# Designing a minibinder against a Sporothrix Cyanovirin-N domain-containing protein

The target, a Cyanovirin-N domain-containing protein from Sporothrix: MSLFSKGHRVLFGLYMLLCKASAAYSNFTTTCEDPVLHTSRLGHLSLLSASCVTTTEALNSTKSTNSTNSTSSTNNTDSTATPLLHNSTLDLNLCLGIDDSTAVLTWSIYGKFSLYCSSCHVVGRTSLGCSCATLSGVKANSTIDLDSGISNSNGTLSCLGGIGMDN

The starting binder: DKEEEKEEEKLFKEFAKLLRKLLKKKKNGEEPSEEDIKKLFRKQQMILKRDSPKLIERMFEAIEEEFEKVQ

Computed backbone of the complex, before any changes:
Amino acid sequence: MSLFSKGHRVLFGLYMLLCKASAAYSNFTTTCEDPVLHTSRLGHLSLLSASCVTTTEALNSTKSTNSTNSTSSTNNTDSTATPLLHNSTLDLNLCLGIDDSTAVLTWSIYGKFSLYCSSCHVVGRTSLGCSCATLSGVKANSTIDLDSGISNSNGTLSCLGGIGMDN
Amino acid sequence: DKEEEKEEEKLFKEFAKLLRKLLKKKKNGEEPSEEDIKKLFRKQQMILKRDSPKLIERMFEAIEEEFEKVQ
């Protein structure tokens, strides 16, 4: 059994045991702002960053009064309201892969889609389009709506298989 | 080199300690906190990023071993 096949099975079991199986990973765009898809150190378009509302930061709504020190980077109008935002970056290779039969982008724990896909690009605001191929040579161009599999977990971008890293 | 091996060993030991803690809580009918679950998966992701096949295999074996204890 390959390391990737073992990894998928093992991580799936861990997530099912520790996380609520019914947890919805979706709709991050409703509580996150400024989503940006960008390249990893390896040159793959595989990282999603966004600024997402937290419960703790929302309770500290008076923080906006500290903007008097500088008018430049702290004057983000999207963050001046009550919701306080937390920045995180999610590696989509942790939860995005391809279907072995169709080469279509799909949500898959430890899916490592960057191994199979090229010419990835942003579609609309929060969709990812790529040209992908299976090991058997099946090829497809497909698009996946990131809002269909990514949520905001108290300020952190999350998917089934991945947790965003703090910036 | 030796510094990277020390960092990898520390990272694995931290992951394994937290893994045992959380799976023991599940075995005892307790719910691990969401903060601890996030912390566990972030350590797992740091291990995956090290691009070290031996370290990654060690992690997967540790997870399987702990699963046998909770069944």
């Amino acid at each position: 059994m390959s390391l990737f096949s073992k990894g998928h099975r093992v991580l799936f079991g861990l997530y099912m045991l520790l996380c609520k199986a019914s947890a919805a990973y979706s709709n991050f765009t409703t509580t996150c702002e400024d989503p940006v898809l960008h390249t990893s150190r390896l040159g793959h378009l595989s990282l999603l960053s966004a600024s997402c509302v937290t419960t703790t930061e929302a309770l500290n709504s008076t923080k906006s009064t500290n903007s008097t020190n500088s008018t430049s980077s702290t004057n983000n109008t999207d963050s001046t309201a009550t919701p306080l935002l937390h920045n995180s970056t999610l590696d989509l290779n942790l939860c995005l892969g391809i279907d072995d039969s169709t080469a279509v982008l799909t949500w898959s724990i430890y899916g490592k889609f960057s191994l199979y896909c090229s010419s990835c690009h942003v579609v609309g605001r929060t969709s990812l389009g790529c040209s992908c191929a299976t090991l058997s040579g099946v090829k497809a161009n497909s698009t996946i709506d990131l809002d269909s599999g990514i949520s905001n977990s108290n300020g952190t971008l999350s998917c089934l298989g991945g947790i965003g890293m703090d910036n | 080199d030796k510094e990277e091996e020390k960092e990898e060993e520390k990272l694995f030991k931290e992951f394994a300690k937290l893994l045992r803690k959380l799976l023991k809580k599940k075995k005892n009918g307790e719910e691990p906190s969401e903060e601890d679950i996030k912390k566990l998966f972030r350590k797992q992701q740091m291990i995956l990023k090290r691009d070290s096949p031996k370290l990654i295999e060690r992690m997967f074996e540790a997870i399987e071993e702990e699963f046998e204890k909770v069944q």

Every structure and binding outcome here is computed, and none has been checked by experiment.

## L22->Y and I37->W

Do these swaps diminish the starting design's predicted binding? Yes, so it remains the current lead. The binder's L22 rests on target L18, while its I37 grazes L18 and C19. The variant has no reliable pose, perhaps because two large rings crowd this patch.

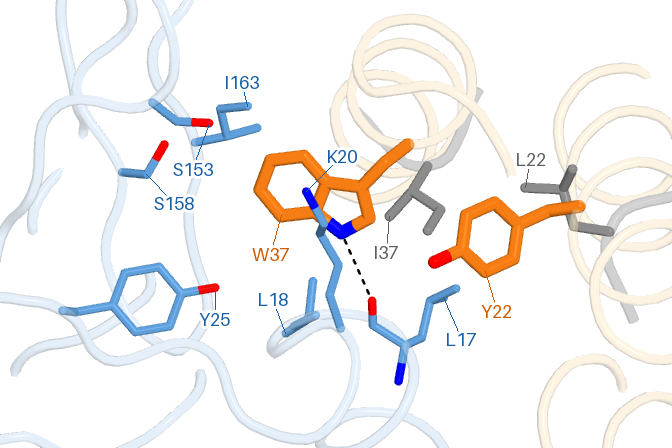
I37->W and L22->Y near target L17 and L18, with old side chains gray, new ones orange and target residues blue. Here and below, any dashes link polar atoms that lie close in one sampled model; the text counts only contacts that most of the models share.

## L23->E, E31->L and L40->M

Is the predicted effect enhancing, neutral or detrimental? Detrimental, and the swaps are dropped. Binder L23 lies against target L17 and L18, whereas E31 and L40 hardly reach the target. No convincing complex emerges. A charge beside those leucines is a plausible cause, though it isn't tested alone.

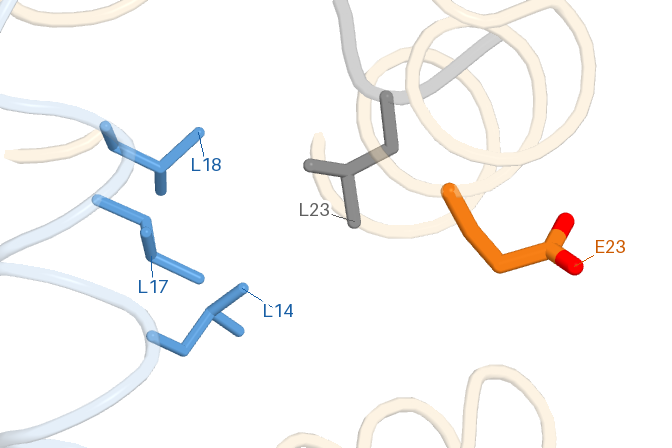
L23->E beside target L14, L17 and L18.

## L23->K and E31->K

Where does this variant rank in predicted binding? Below the current lead, which stays. Binder L23's contact with target L17 and L18 and E31's faint touch on target K20 give way to an uncertain pose. Either charge may be unwelcome at 23, although both variants also change position 31.

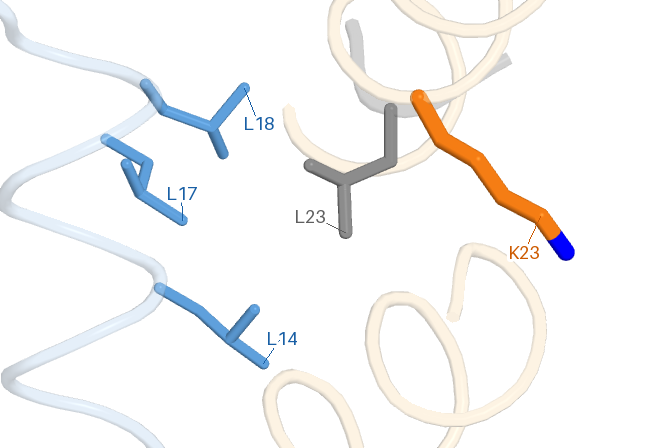
L23->K beside target L14, L17 and L18.

## Q44->I and I56->H

Is this a stronger or weaker predicted binder? Stronger, and it becomes the current lead. Binder Q44 sat against target L11, and I44 only brushes L11 and L14. H56 loses the steady contact I56 had with target L3. Meanwhile, binder K38 trades a hydrogen bond to target S153's backbone for packing against I163. Isoleucine may suit the greasy surroundings of 44, but the contacts don't clearly explain the gain.

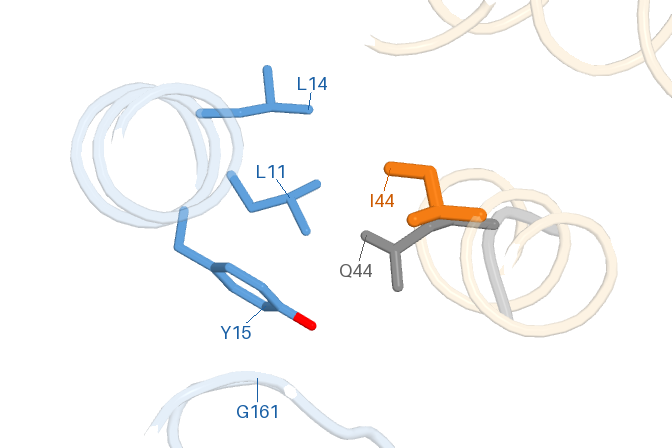
Q44->I among target L11, L14, Y15 and G161.

## K38->V, R42->Y and F60->E

Is modelled binding diminished here? Yes, severely, so the lead holds. Binder K38 hydrogen-bonds to target T156 and leans on I163. Binder R42 bonds to target G164's backbone, touches M165 and forms a salt bridge with D166, while binder F60 covers target G7 and L11. The variant finds no dependable pose. Removing these polar links and putting a charge on a hydrophobic surface could both contribute.

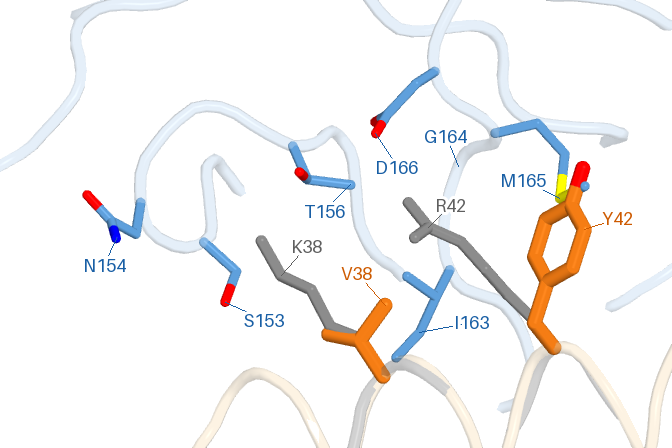
R42->Y and K38->V overlaid on the lead's pose, near target T156, I163, G164 and D166.

## L40->F and E61->K

How should we classify the predicted effect on affinity? As detrimental, and neither swap is kept. Binder L40 only skims target L14 and L18, and binder E61 skims target K6. The variant's placement is uncertain. Lysine might repel K6, or the ring might disturb the binder's core, but such faint contacts settle little.

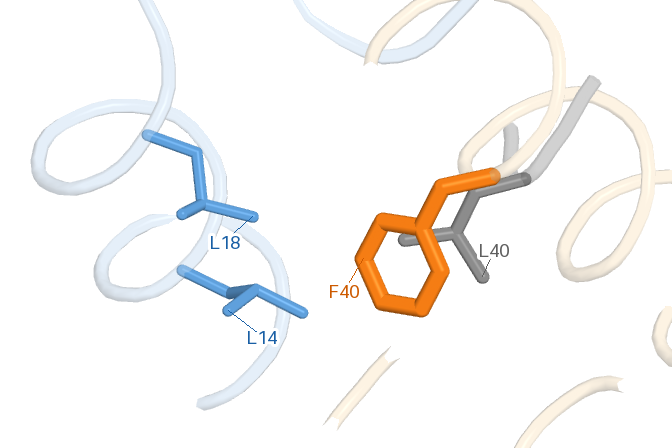
L40->F near target L14 and L18.

## M59->L

How does this variant rank in computed binding? Above the current lead, which it replaces. Neither side chain at binder position 59 touches the target steadily, yet neighboring F60 gains contacts with target K6 and Y110. The benefit is probably indirect, with leucine helping to seat the binder's third helix.

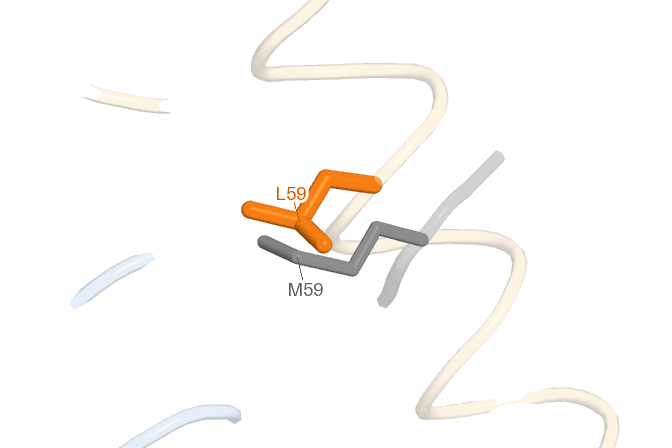
M59->L, with no target residue close enough to draw.

## K26->E

Does this make a stronger or weaker binder in the model? A much weaker one, so K26 stays. This binder lysine, on the first helix, hydrogen-bonds to target L17's backbone and lies along L17 and L18. With glutamate, no trustworthy pose appears. A likely reason is that a carboxylate cannot donate a hydrogen bond to a backbone carbonyl, and its shorter stem offers the leucines less cover.

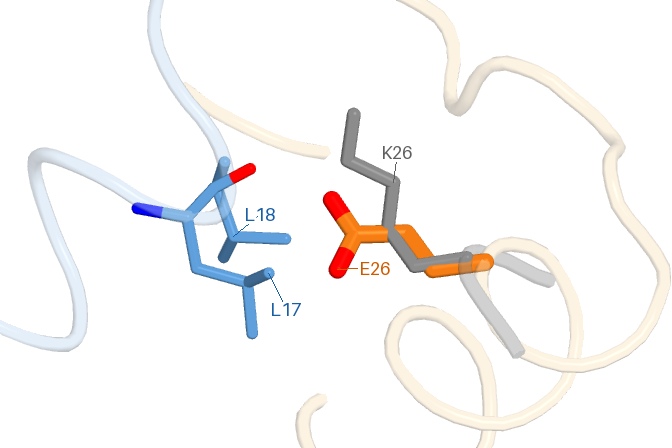
K26->E overlaid on the lead's pose, beside target L17 and L18.

## I37->P

Is predicted binding diminished? Yes, greatly, and the swap is discarded. Binder I37 makes only glancing contact with target L18 and C19, yet the proline variant has no settled pose. Proline lacks the backbone hydrogen that helices rely on, so it may distort the second helix, which carries much of the interface.

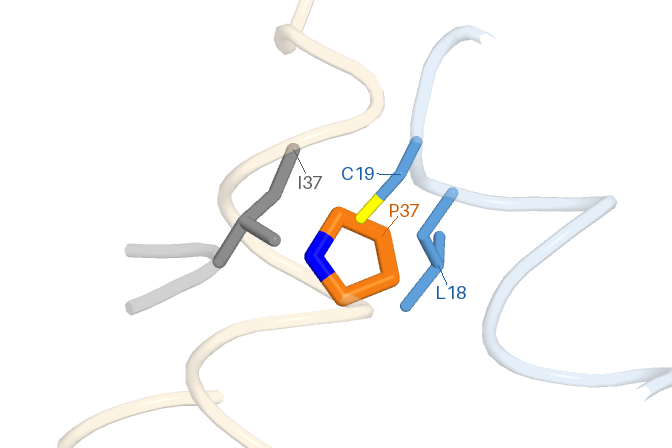
I37->P overlaid on the lead's pose, near target L18 and C19.

## D51->E, E61->D and F67->I

Enhancing, neutral or detrimental for predicted affinity? Enhancing, and all three carry forward. In the binder's loop, E51 just reaches target L42, where D51 had no steady contact. Binder D61 turns a faint touch on target K6 into a salt bridge, and I67 keeps target L14 and L17 but gives up G13.

Elsewhere, binder R42 and Q45 gain packing on target I163, and binder I44 on target L11. Binder R42 loses target M165 and D166, and binder K26 loses its packing on target L18. The new salt bridge may help, but no single swap can claim the credit.

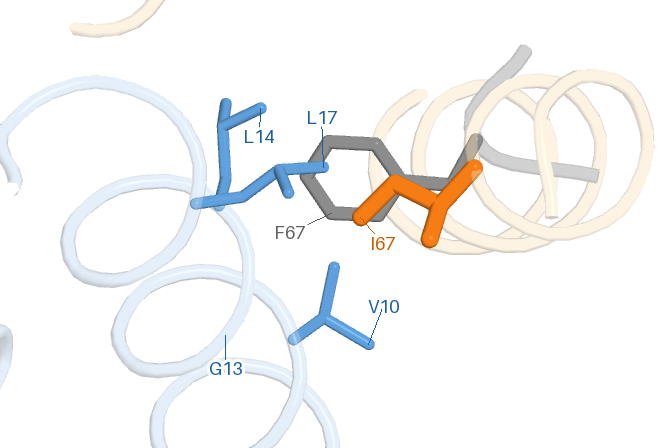
F67->I beside target V10, G13, L14 and L17.

## K38->E and M46->V

Where does the prediction place this variant? Above the current lead, so it takes over. Binder E38 still rests on target I163 but lacks the hydrogen bond K38 made to S153. Binder V46 grazes target M165 just as M46 did. These contacts leave the improvement unexplained.

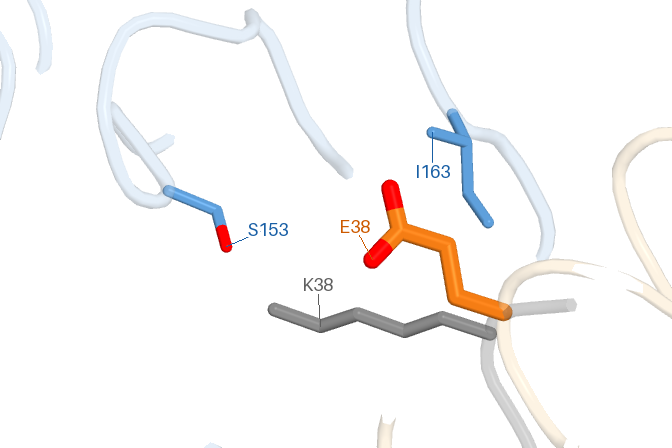
K38->E near target S153 and I163.

## F60->Y

Should we expect a stronger binder or a weaker one? A far weaker one, and the lead is unchanged. Binder F60 nestles among target L3, K6, G7, V10, L11 and Y110. Tyrosine keeps all of these except Y110, and a new salt bridge between binder E51 and target K112 doesn't compensate. Since only a hydroxyl is added, the site appears to have little tolerance for extra bulk or polarity.

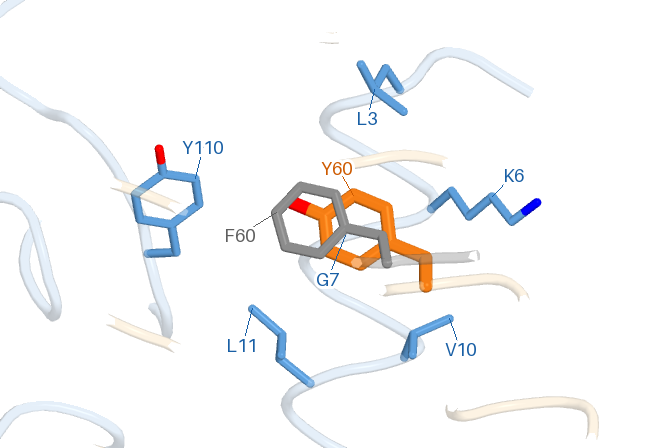
F60->Y among target L3, K6, G7, V10, L11 and Y110.

## F41->Y and F60->K

Does computed binding diminish? Yes, sharply, so both phenylalanines stay. Binder F41 presses on target L14 and Y15, and F60 fills the site around target G7 and L11. The variant cannot be placed with confidence, which fits the idea that polar groups are costly on these largely hydrophobic surfaces.

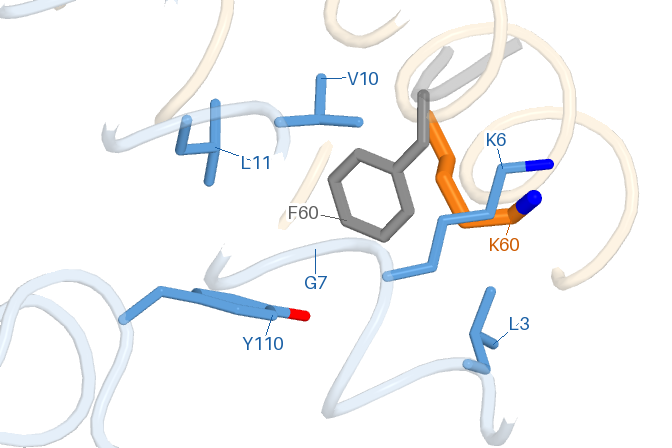
F60->K overlaid on the lead's pose, among target L3, G7, V10, L11 and Y110.

## L23->W and I67->F

What kind of effect is predicted on affinity? A strongly detrimental one, and the lead stands. Binder W23 touches target L17 as leucine did. Binder F67 keeps target L17 and regains G13 but loses L14, while binder K26 recovers its bond to L17's backbone. Two rings around L17 may fit poorly, though these modest contact changes hardly account for so large a drop.

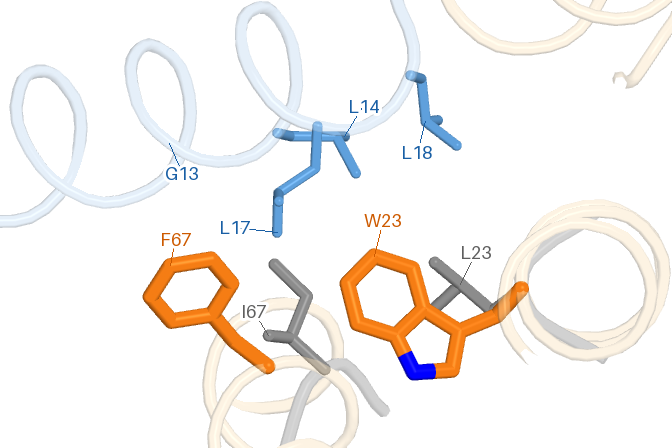
I67->F and L23->W around target G13, L14, L17 and L18.

## K26->F, F41->L and R42->F

How does this variant rank in modelled binding? Far below the current lead, and it is set aside. Binder K26 now only brushes target L17 and L18, but F41 covers target L14 and Y15, and R42 holds target I163 and G164's backbone. No credible pose remains. Shrinking 41 and removing the hydrogen bond at 42 are both plausible causes.

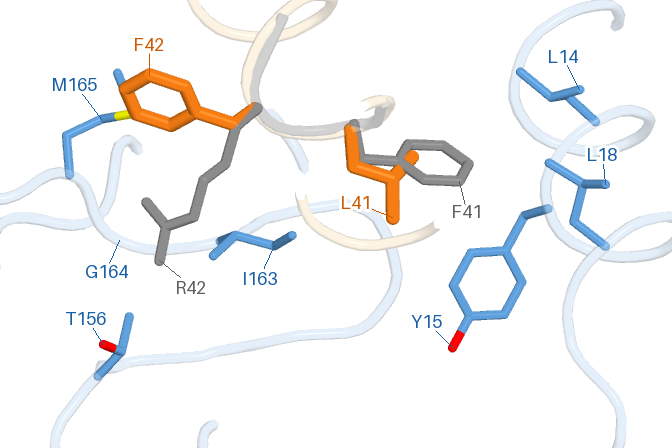
F41->L and R42->F overlaid on the lead's pose, near target L14, Y15, I163 and G164.

## L48->I, E51->K and F60->Y

Stronger or weaker, by prediction? Much weaker, so nothing carries forward. In the lead, binder L48 and F60 both meet target Y110, and binder E51 rests on target L42. The variant's binding mode is unresolved. F60->Y was damaging alone and may be enough to explain this, leaving the other swaps hard to judge.

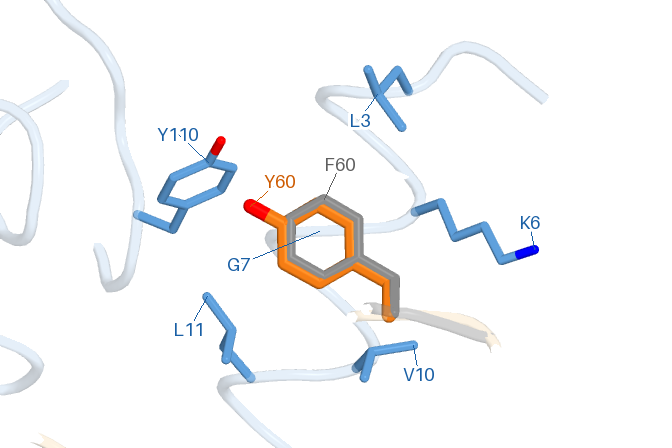
F60->Y overlaid on the lead's pose, among target L3, G7, V10, L11 and Y110.

## L23->E and F41->Y

Is expected binding diminished? Yes, heavily, and the lead stays put. Binder L23 sits on target L17 and binder F41 on target L14 and Y15, but the variant docks nowhere convincingly. Both swaps add polarity at hydrophobic contacts. Each also appeared in an earlier losing variant, though never alone.

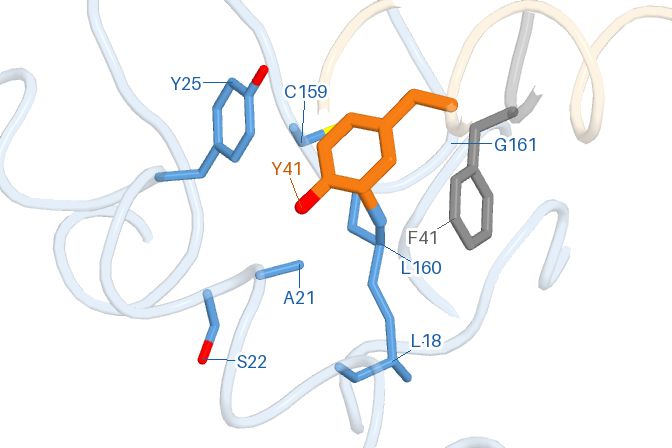
F41->Y with target L18, A21, Y25 and L160.

## V46->M and H56->I

Is the modelled effect enhancing, neutral or detrimental? About neutral, so the lead is retained. Both swaps restore starting residues. Binder M46 loses valine's light touch on target M165, and binder I56 meets target L3, as H56 does in the current lead. This hints that Q44->I and K38->E drove the earlier gains, although these two reversals could offset each other.

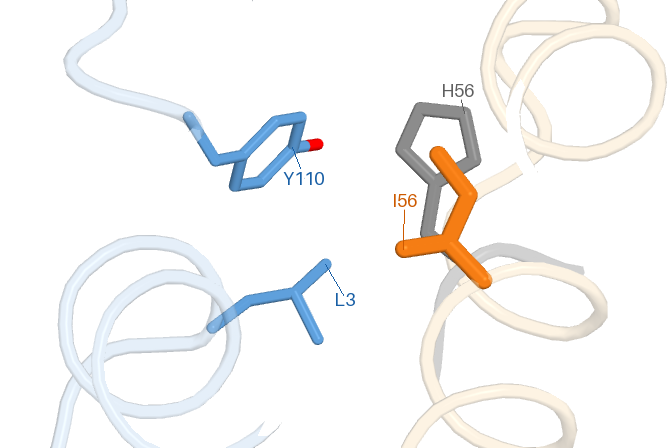
H56->I near target L3 and Y110.

## I37->E and F60->M

Where does this variant fall in predicted binding? Far below the current lead, which remains. Binder I37 now packs against target L18, and F60 spans the site from target L3 to Y110. The variant yields no well-defined complex. Glutamate brings charge to a leucine contact, and flexible methionine may be a poor substitute for a flat ring.

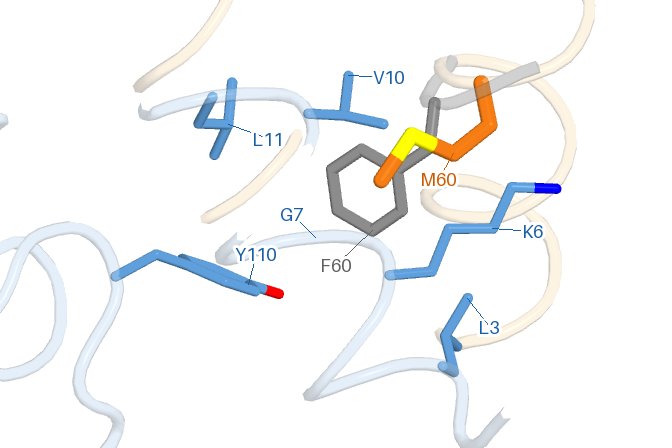
I37->E's partner swap, F60->M, overlaid on the lead's pose among target L3, G7, V10, L11 and Y110.

## The final design

The best design carries K38->E, Q44->I, M46->V, D51->E, I56->H, M59->L, E61->D and F67->I. Its predicted binding is far better than the start's, and its modelled interface is confident.

The final sequence: DKEEEKEEEKLFKEFAKLLRKLLKKKKNGEEPSEEDIEKLFRKIQVILKRESPKLHERLFDAIEEEIEKVQ

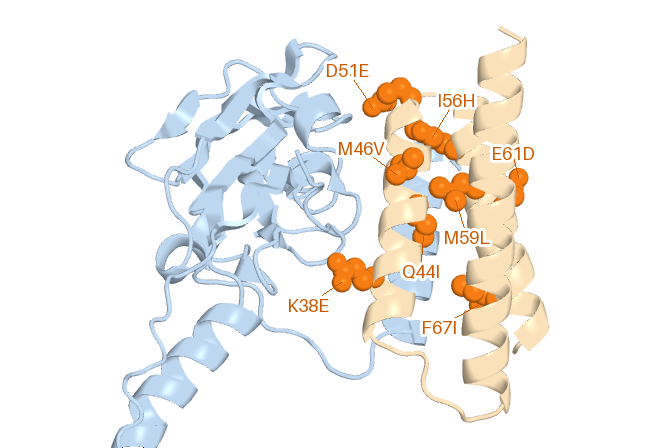
The final complex, with the target pale blue, the binder pale orange and side chains that differ from the start as orange spheres.

## What this target wants

The predictions favor hydrophobic cover along the target's helical stretch from L3 to L18. Phenylalanine at binder position 60 is the clearest preference, as even tyrosine costs a great deal. The binder's F41 covers target L14 and Y15, with aliphatic support from its L23, I37, I44, I63 and I67, while its L48 meets target Y110.

Around that core, the favored design uses binder R42 and Q45 to hydrogen-bond to the target's backbone at G164 and I163, and binder D61 and E64 to pair with target K6 and R9. Leucine at binder position 59 helps without steady contact of its own.

The predictions argue against replacing binder F60, placing glutamate at 26 or putting proline at 37. Less certainly, since these swaps came in groups, they disfavor charges or bulky rings at 23 and 37 and changes to F41 or R42.